Scientist: The site on this CinA family protein is mostly helix, with a short loop and a mix of small, nonpolar and charged residues. How does a helical minibinder cover such a surface while satisfying its polar groups?

The target sequence is: MELETRVVEKLIARGWHISFAESCTGGMLPARIVNVADASKVIGESVVTYSNEAKIKYAGVNPATIENYNVVSEEVAAEMARGRALAAGCEVGASTTGYAGPSGGATQTLPDGRTIDIPMGTVCFGFYINGEVTTCTRLYEGLTRNEVRAAATDFVLERLSEML

The starting binder, 84 residues long, is: SEALRRIKRLKKVIDEYWDEANERGDKEFMEELVELFNIAKEISKLYQENKEDLSEEIEEEIIERAEKLLEEVEKAMEEARAAQ

Predicted complex (target, then binder):
């Protein structure tokens, strides 16, 4: 069974809807969901929040979070997922923000004064499920830009199929 | 320093008001807070560029700008709460 079919079936069973706030995956997640028959029962709107301004405007990301933790961070991903779900009136939100490549990455100074590296291939994920937010980070080494985007898309669907 | 303390308080207040506005879904106030946050970033940048050799004149400018911005933030919040 395809990952997206499992996710859609579980959402239908719960009577729940999902909305995505996507950066690096660029619309791949809702595209996968709409491959499934009856997707209209679980998805109404999603937003590709590709710029920082879009994350603030359409997902309610606090601009201070972007400044303090970098746009590619679990903190931003958490706010993206929760904010998108609440904006769309959905029980489930999911988000991606990452450096897909072939260039990029960043160094970030955190509020406690530590400096961290956020290397190329880093993708952060947020999952809002009925009031609770979880996050994680994956580092996709040795992949092309579009392979990172595809791997991140699969990861979201796999995690949703497990969490629902 | 006094300048840094004022900047930290300003940013803390803006951050707290962002959370309240976001929770209430007050999009108009959230847009206003983004503008105020960007001004706070400019003040913070002035401090960061000068912190190794902070003249009394520059420190006084930072304090004055931070105080005026904080007053503007508080007024905006009062107006946003009254409109709800």
């Amino acid at each position: 069974m395809e990952l997206e079919t499992r996710v859609v079936e579980k959402l239908i069973a719960r009577g729940w809807h999902i909305s995505f706030a996507e950066s690096c995956t660029g619309g791949m997640l809702p595209a996968r969901i709409v491959n499934v028959a009856d997707a209209s029962k679980v998805i109404g709107e999603s937003v590709v929040t590709y710029s920082n301004e879009a994350k603030i405007k359409y997902a309610g990301v606090n601009p201070a979070t972007i400044e303090n933790y970098n746009v590619v961070s679990e903190e931003v991903a958490a706010e993206m997922a929760r904010g998108r779900a609440l904006a769309a009136g959905c029980e489930v939100g999911a988000s991606t923000t990452g450096y897909a490549g072939p260039s990029g990455g960043a160094t970030q100074t955190l509020p406690d004064g530590r400096t961290i590296d956020i290397p190329m291939g880093t993708v952060c994920f947020g999952f809002y499920i009925n009031g609770e937010v979880t996050t994680c980070t994956r580092l996709y080494e040795g992949l092309t830009r579009n392979e990172v985007r595809a791997a991140a898309t699969d990861f979201v669907l796999e995690r949703l199929s497990e969490m629902l | 320093s006094e300048a840094l303390r004022r900047i930290k308080r300003l940013k803390k207040v803006i951050d707290e008001y962002w959370d309240e506005a976001n929770e209430r879904g007050d999009k108009e106030f959230m847009e206003e807070l983004v503008e105020l946050f960007n001004i706070a970033k400019e003040i913070s940048k002035l401090y960061q560029e000068n912190k190794e050799d902070l003249s009394e004149e520059i420190e006084e400018e930072i304090i004055e700008r931070a105080e005026k911005l904080l007053e503007e933030v508080e007024k905006a919040m009062e107006e946003a709460r009254a409109a709800q």

Colleague: It has to match shape and chemistry together. The target's loop, G60, V61 and N62, runs between helical stretches carrying I56 on one side and P63, A64 and E67 on the other, with R82 and G83 nearby. The binder faces this with its first two helices. All structures and binding effects here are model predictions, not experimental findings.

Scientist: The first step is F37W. In the binder's second helix, F37 rests against the target's P63, A64 and E67. What does a larger ring do?

Colleague: It is predicted to impair binding severely, so the starting design remains the incumbent. The complex has no reliable pose, which leaves no new contacts to read. Proline and alanine offer a compact nonpolar surface, and I infer that phenylalanine fits it in a way the broader indole cannot.

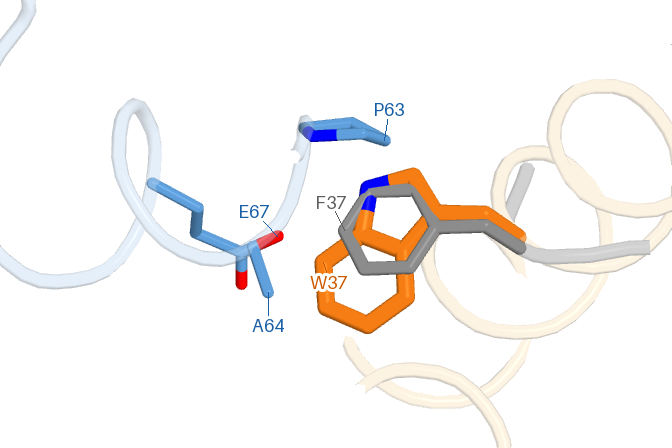
The binder's F37W change beside target P63, A64 and E67, with the old side chain gray, the new one orange and target residues blue, as in all the close-ups. The close-ups each come from a single predicted structure, whose polar contacts are dashed; the text follows the consensus of the predictions, so the two can differ.

Scientist: What about D15A in the first helix? The aspartate makes a hydrogen bond to the target's N62.

Colleague: Predicted affinity is much higher, and this becomes the incumbent. A15 bonds to N62 through its own backbone, and two contacts appear elsewhere: the binder's D19 also bonds to N62, and its K11 forms a salt bridge with target E67. A small, uncharged side chain may let the helix settle into a position where its neighbors can reach those partners.

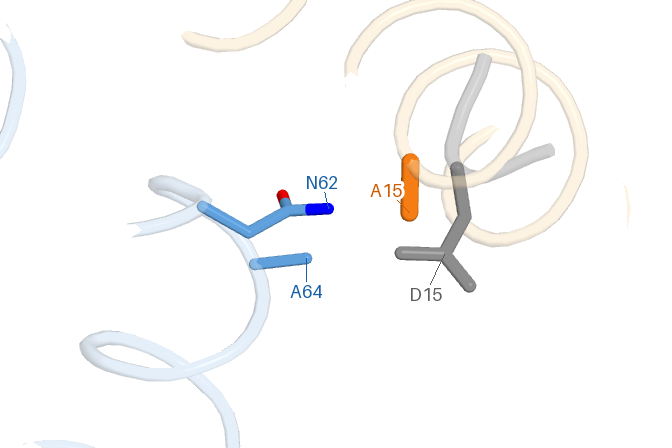
The binder's D15A change, with target N62 and A64.

Scientist: With A15 in place, take N22Q. The binder's N22 donates a hydrogen bond to the backbone of target G60, and glutamine offers the same amide with a longer reach.

Colleague: That comes out far behind in the prediction. Q22 keeps the bond and also leans against G60, while the binder's W18 regains a bond to the G60 backbone that it had in the starting design. The contacts don't explain the loss, although a more flexible side chain might cost more to hold still.

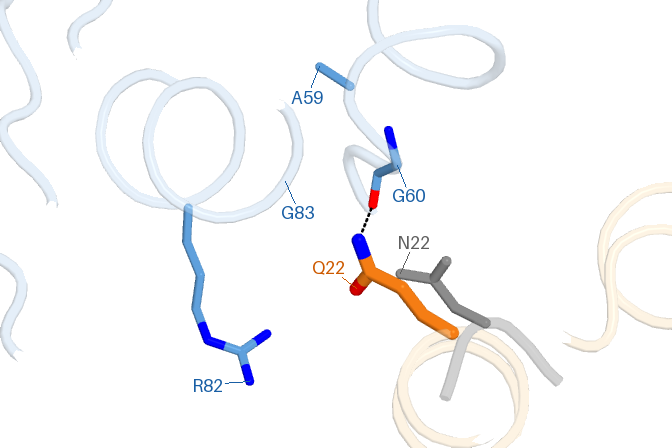
The binder's N22Q change, with target A59, G60, R82 and G83.

Scientist: E64R reverses a charge in the binder's third helix, at a residue with no lasting contact with the target. Does it matter?

Colleague: Predicted binding is essentially unchanged, and the incumbent stays. R64 doesn't engage the target either. The binder's W18 loses its contact with target I56, with no evident cost. This charge probably sits too far from the interface to count.

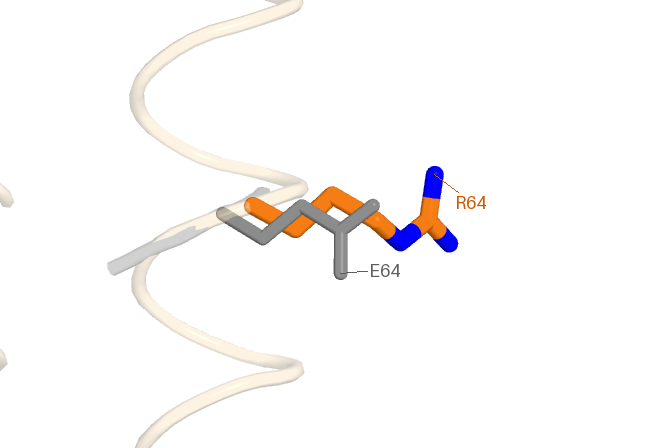
The binder's E64R change, with no target residue near enough to draw.

Scientist: And L36F? It is next to the binder's F37 in sequence, though the leucine has no steady partner on the target.

Colleague: The two designs are about level in the prediction, so L36 stays. F36 also finds no partner. Consecutive residues in a helix point roughly a hundred degrees apart, so being next to an interface residue need not mean facing the target.

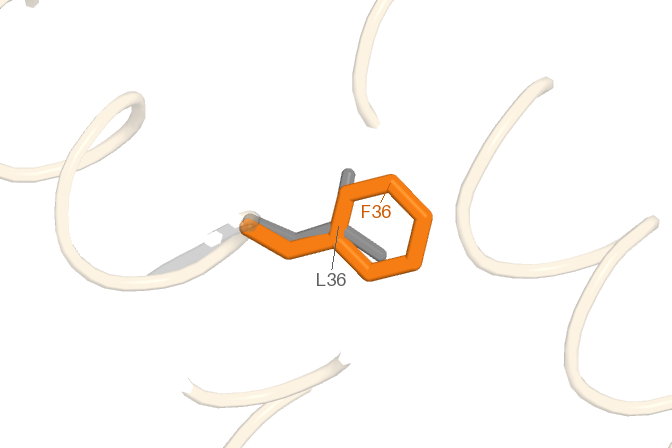
The binder's L36F change, with no target residue within drawing range.

Scientist: Back in the first helix, D19H replaces the aspartate that bonds to the target's N62. Histidine can form hydrogen bonds too.

Colleague: It is a much poorer predicted binder, with no dependable placement on the target. A short carboxylate is well suited to accept a hydrogen bond from an asparagine amide. The imidazole is bulkier, lacks the negative charge and presents its polar atoms at different angles, any of which could spoil the pairing.

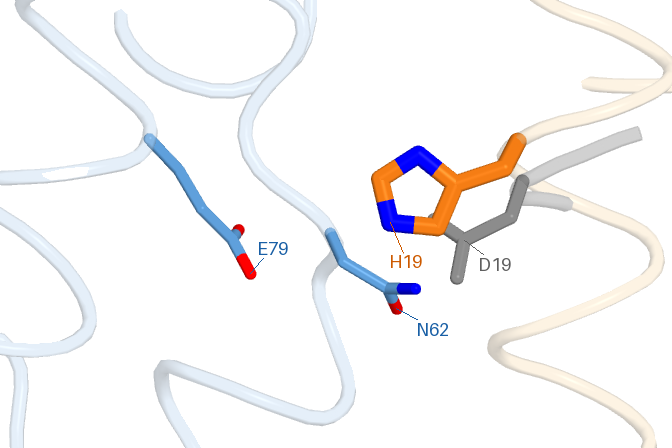
The binder's D19H change, with target N62 and E79.

Scientist: F37E puts a charged side chain where the binder's ring covers target P63, A64 and E67. How does that fare?

Colleague: The change is predicted to weaken binding greatly, and the model cannot settle on a pose. Glutamate would give up the nonpolar cover over P63 and A64 and bring a negative charge close to E67. Together with the tryptophan result, this suggests that both size and chemistry matter here.

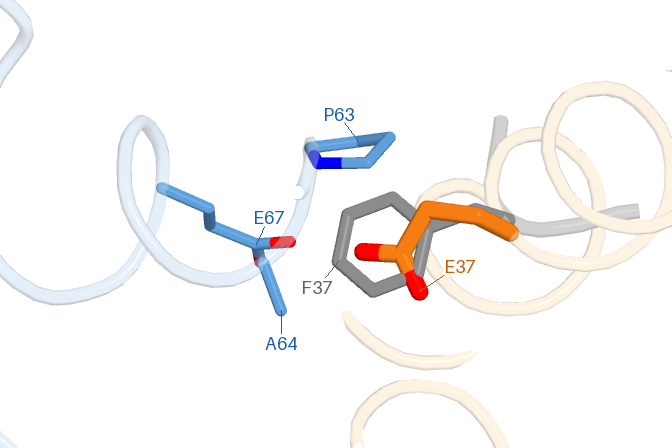
The binder's F37E change, with target P63, A64 and E67.

Scientist: Consider N22Y, which trades the binder's amide, bonded to the backbone of target G60, for an aromatic ring.

Colleague: Predicted affinity is far lower, and the D15A design is still the incumbent. Y22 lies against the target's A59, G60 and G83 and bonds to the backbone of G83, while the binder's W18 again picks up a bond to the G60 backbone. Those contacts look reasonable and don't account for the result. One possibility is that tyrosine and tryptophan, a helical turn apart, cannot both sit comfortably.

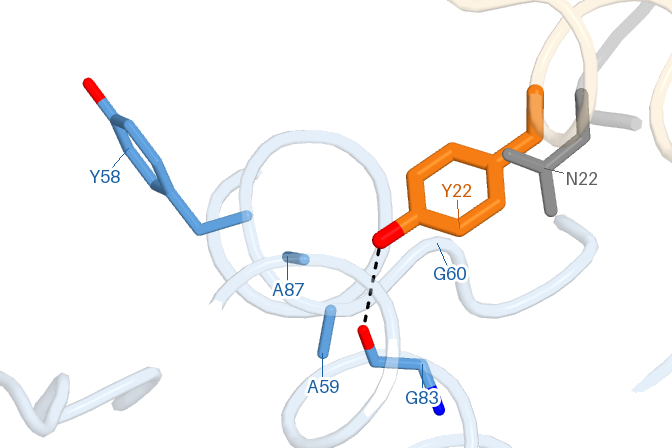
The binder's N22Y change, with target Y58, A59, G60, G83 and A87.

Scientist: What happens with K11S? In the incumbent, the binder's K11 forms the salt bridge with target E67.

Colleague: The serine version comes out behind in the prediction, clearly though not drastically. S11 makes no lasting contact with the target. It has neither the length nor the charge to pair with E67, so the lost bridge is the likely cause.

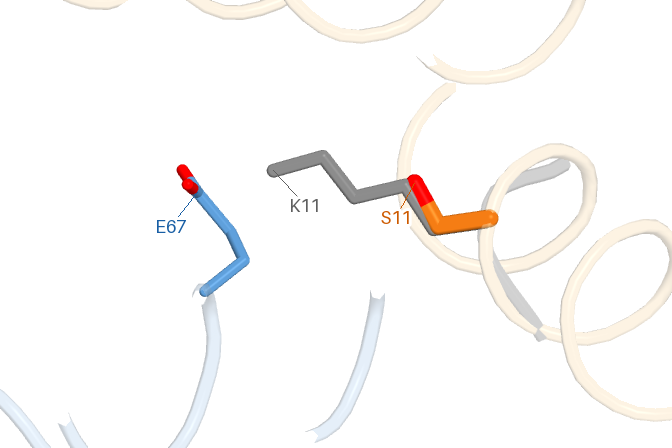
The binder's K11S change, with target E67.

Scientist: K41N alters a lysine in the binder's second helix that lies against that same E67.

Colleague: That is predicted to impair binding sharply, so K41 stays. N41 only grazes E67. Lysine's long chain can rest along the glutamate while keeping a positive charge nearby, and the short, neutral asparagine presumably offers neither benefit.

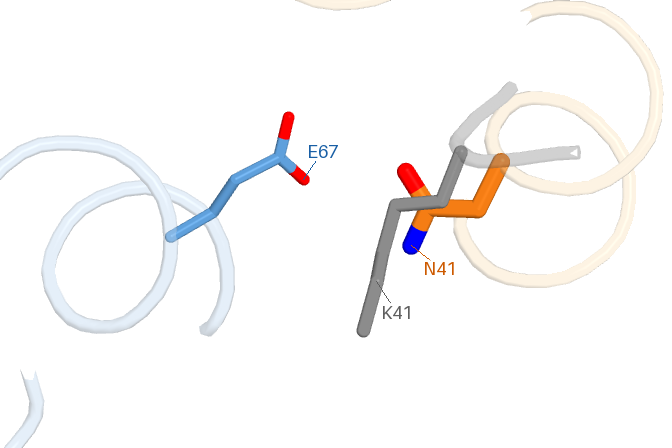
The binder's K41N change, with target E67.

Scientist: Now a pair, A15L/F37Y. The binder's A15 bonds through its backbone to target N62, and its F37 covers P63, A64 and E67.

Colleague: Together they make a far poorer predicted binder, without a trustworthy pose. Leucine could crowd the approach to N62, and the tyrosine hydroxyl could be awkward against a largely nonpolar patch. Neither change appears alone, so the blame cannot be divided.

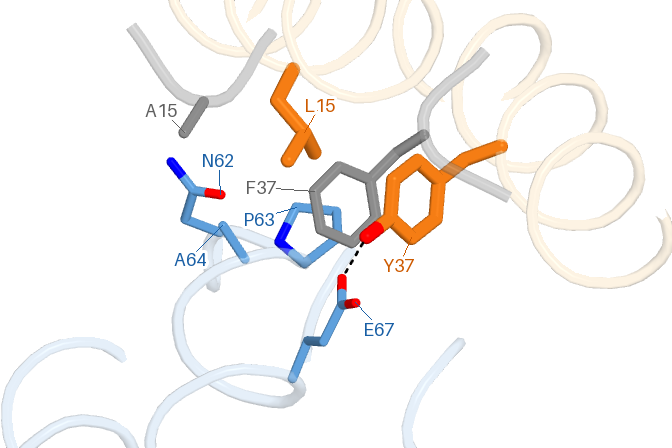
The binder's A15L/F37Y changes, with target N62, P63, A64 and E67.

Scientist: Then there is W18F/N22Y. The binder's W18 spreads over target I56, G60, V61, N62 and P63, and its N22 bonds to the G60 backbone.

Colleague: The pair is predicted to strengthen binding, and it becomes the incumbent, with A15 retained. F18 touches the same five residues as the tryptophan. Y22 lies on target A59, G60 and G83 and bonds to the G83 backbone, just as when N22Y came alone and fared so badly.

Since those two tyrosine designs differ only at position 18, phenylalanine is what makes the difference when Y22 is present. Perhaps the smaller ring lets both aromatics lie close against the backbone that the glycines leave exposed. W18F never appears alone, so its value beside N22 is unknown.

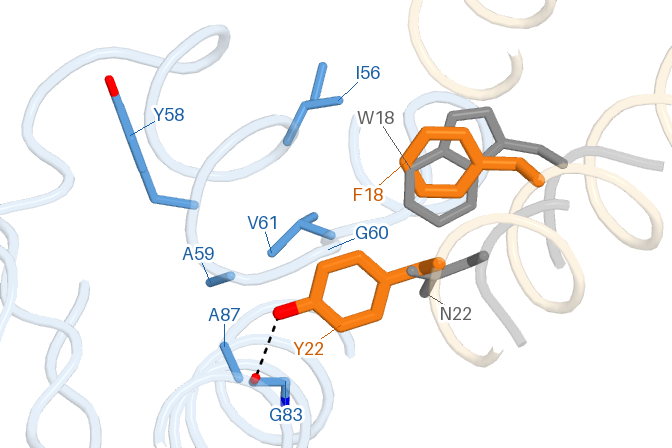
The binder's W18F/N22Y changes, with target I56, Y58, A59, G60, V61, G83 and A87.

Scientist: On that background, N38D adds a negative charge to the binder's second helix, where the asparagine has no persistent target contact.

Colleague: Predicted affinity hardly moves, and N38 stays. D38 likewise has no steady partner, so the extra charge seems to lie clear of the interface.

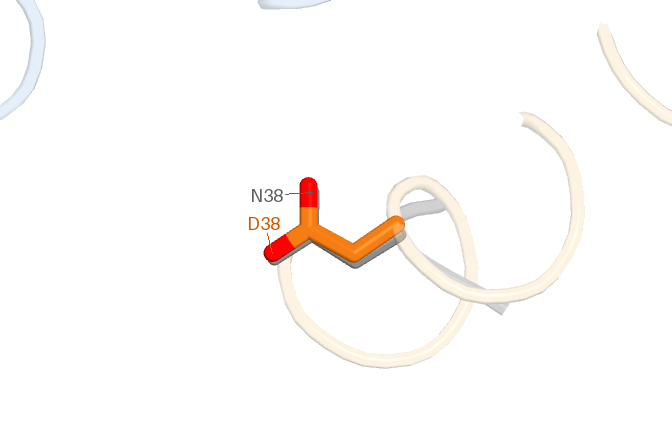
The binder's N38D change, with no target residue close enough to show.

Scientist: How about A15V/E23D? The binder's A15 has its backbone bond to target N62, and its E23 forms a salt bridge with target R82.

Colleague: This pair falls far behind in the prediction, and no convincing pose emerges. Valine branches right beside the backbone, which is unfavorable in a helix and may obstruct N62. Aspartate keeps the charge at position 23 but shortens its reach. Either could contribute.

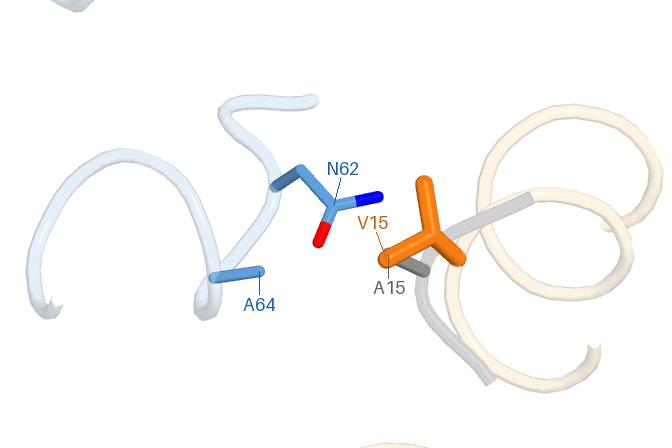
The binder's A15V change from the A15V/E23D pair, with target N62 and A64.

Scientist: D53N removes a charge from a binder loop, at a residue with no stable contact with the target.

Colleague: It makes no appreciable difference to predicted binding, so the incumbent holds. N53 stays out of contact too, as one might expect for a similarly shaped residue away from the site.

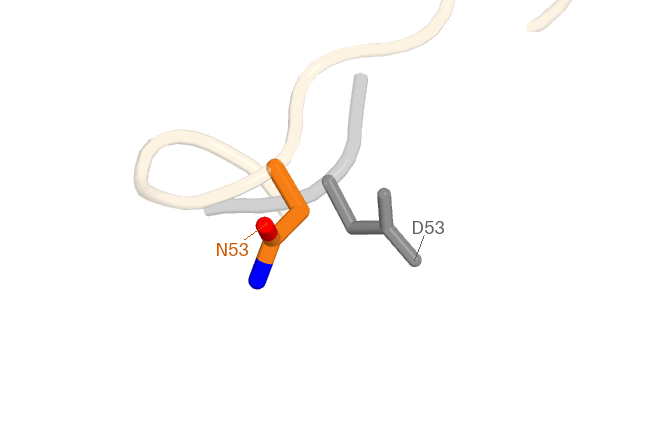
The binder's D53N change, with no target residue nearby to draw.

Scientist: And A15P/E23D? Again the binder's A15 starts out bonded to target N62, and its E23 paired with R82.

Colleague: The combination is predicted to weaken binding, though less than the valine pair, and is not kept. P15 preserves the backbone bond to N62 and touches target A64, and D23 still bridges to R82. The salt bridge with target E67 passes from the binder's K11 to its K41.

Both pairs contain D23, so proline is tolerated better than valine in that setting, and D23 does not by itself prevent a pose. Proline may bend the first helix and displace K11, but its effect cannot be separated from that of E23D.

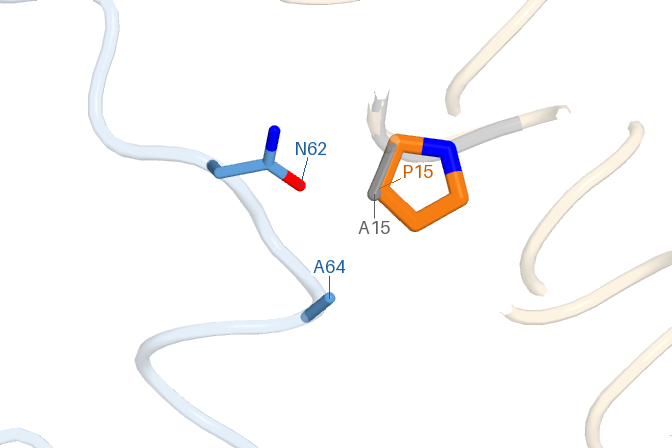
The binder's A15P change from the A15P/E23D pair, with target N62 and A64.

Scientist: Which design is best overall?

Colleague: The one carrying D15A/W18F/N22Y. It is a far better predicted binder than the start, and its interface is modelled with confidence.

Its sequence is: SEALRRIKRLKKVIAEYFDEAYERGDKEFMEELVELFNIAKEISKLYQENKEDLSEEIEEEIIERAEKLLEEVEKAMEEARAAQ

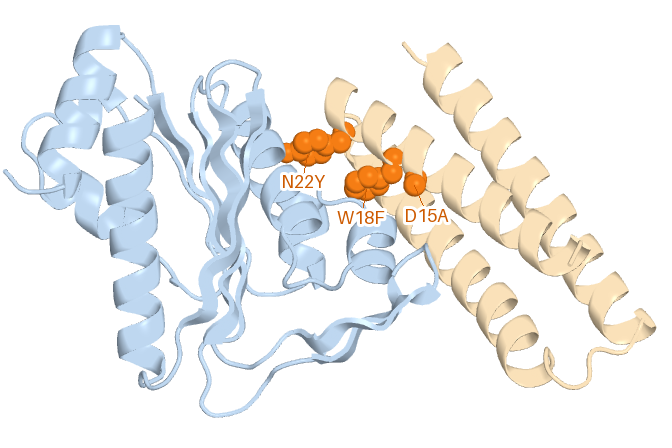
The whole final complex, with the target pale blue, the binder pale orange and the side chains that differ from the start shown as orange spheres.

Scientist: So what does this target want from a binder?

Colleague: The predictions favor aromatic cover flanked by well-placed polar partners. The binder's F18 spans target I56 and G60 through P63, its Y22 covers A59, G60 and G83, and its F37 rests on P63, A64 and E67. A small alanine at binder position 15 and an aspartate at 19 engage the target's N62. The binder's K11 and E23 pair with target E67 and R82. Lysine is also favored at binder position 41, although it makes no steady contact in the final model.

The predictions disfavor tryptophan or glutamate at 37, histidine at 19, glutamine at 22, and short neutral replacements for those two lysines. They argue against Y22 beside W18, so those positions are best chosen together. Anything larger than alanine at 15 deserves caution, though leucine, valine and proline appear only alongside other changes. The swaps at binder positions 36, 38, 53 and 64, which have no steady target contact, leave predicted binding about where it was.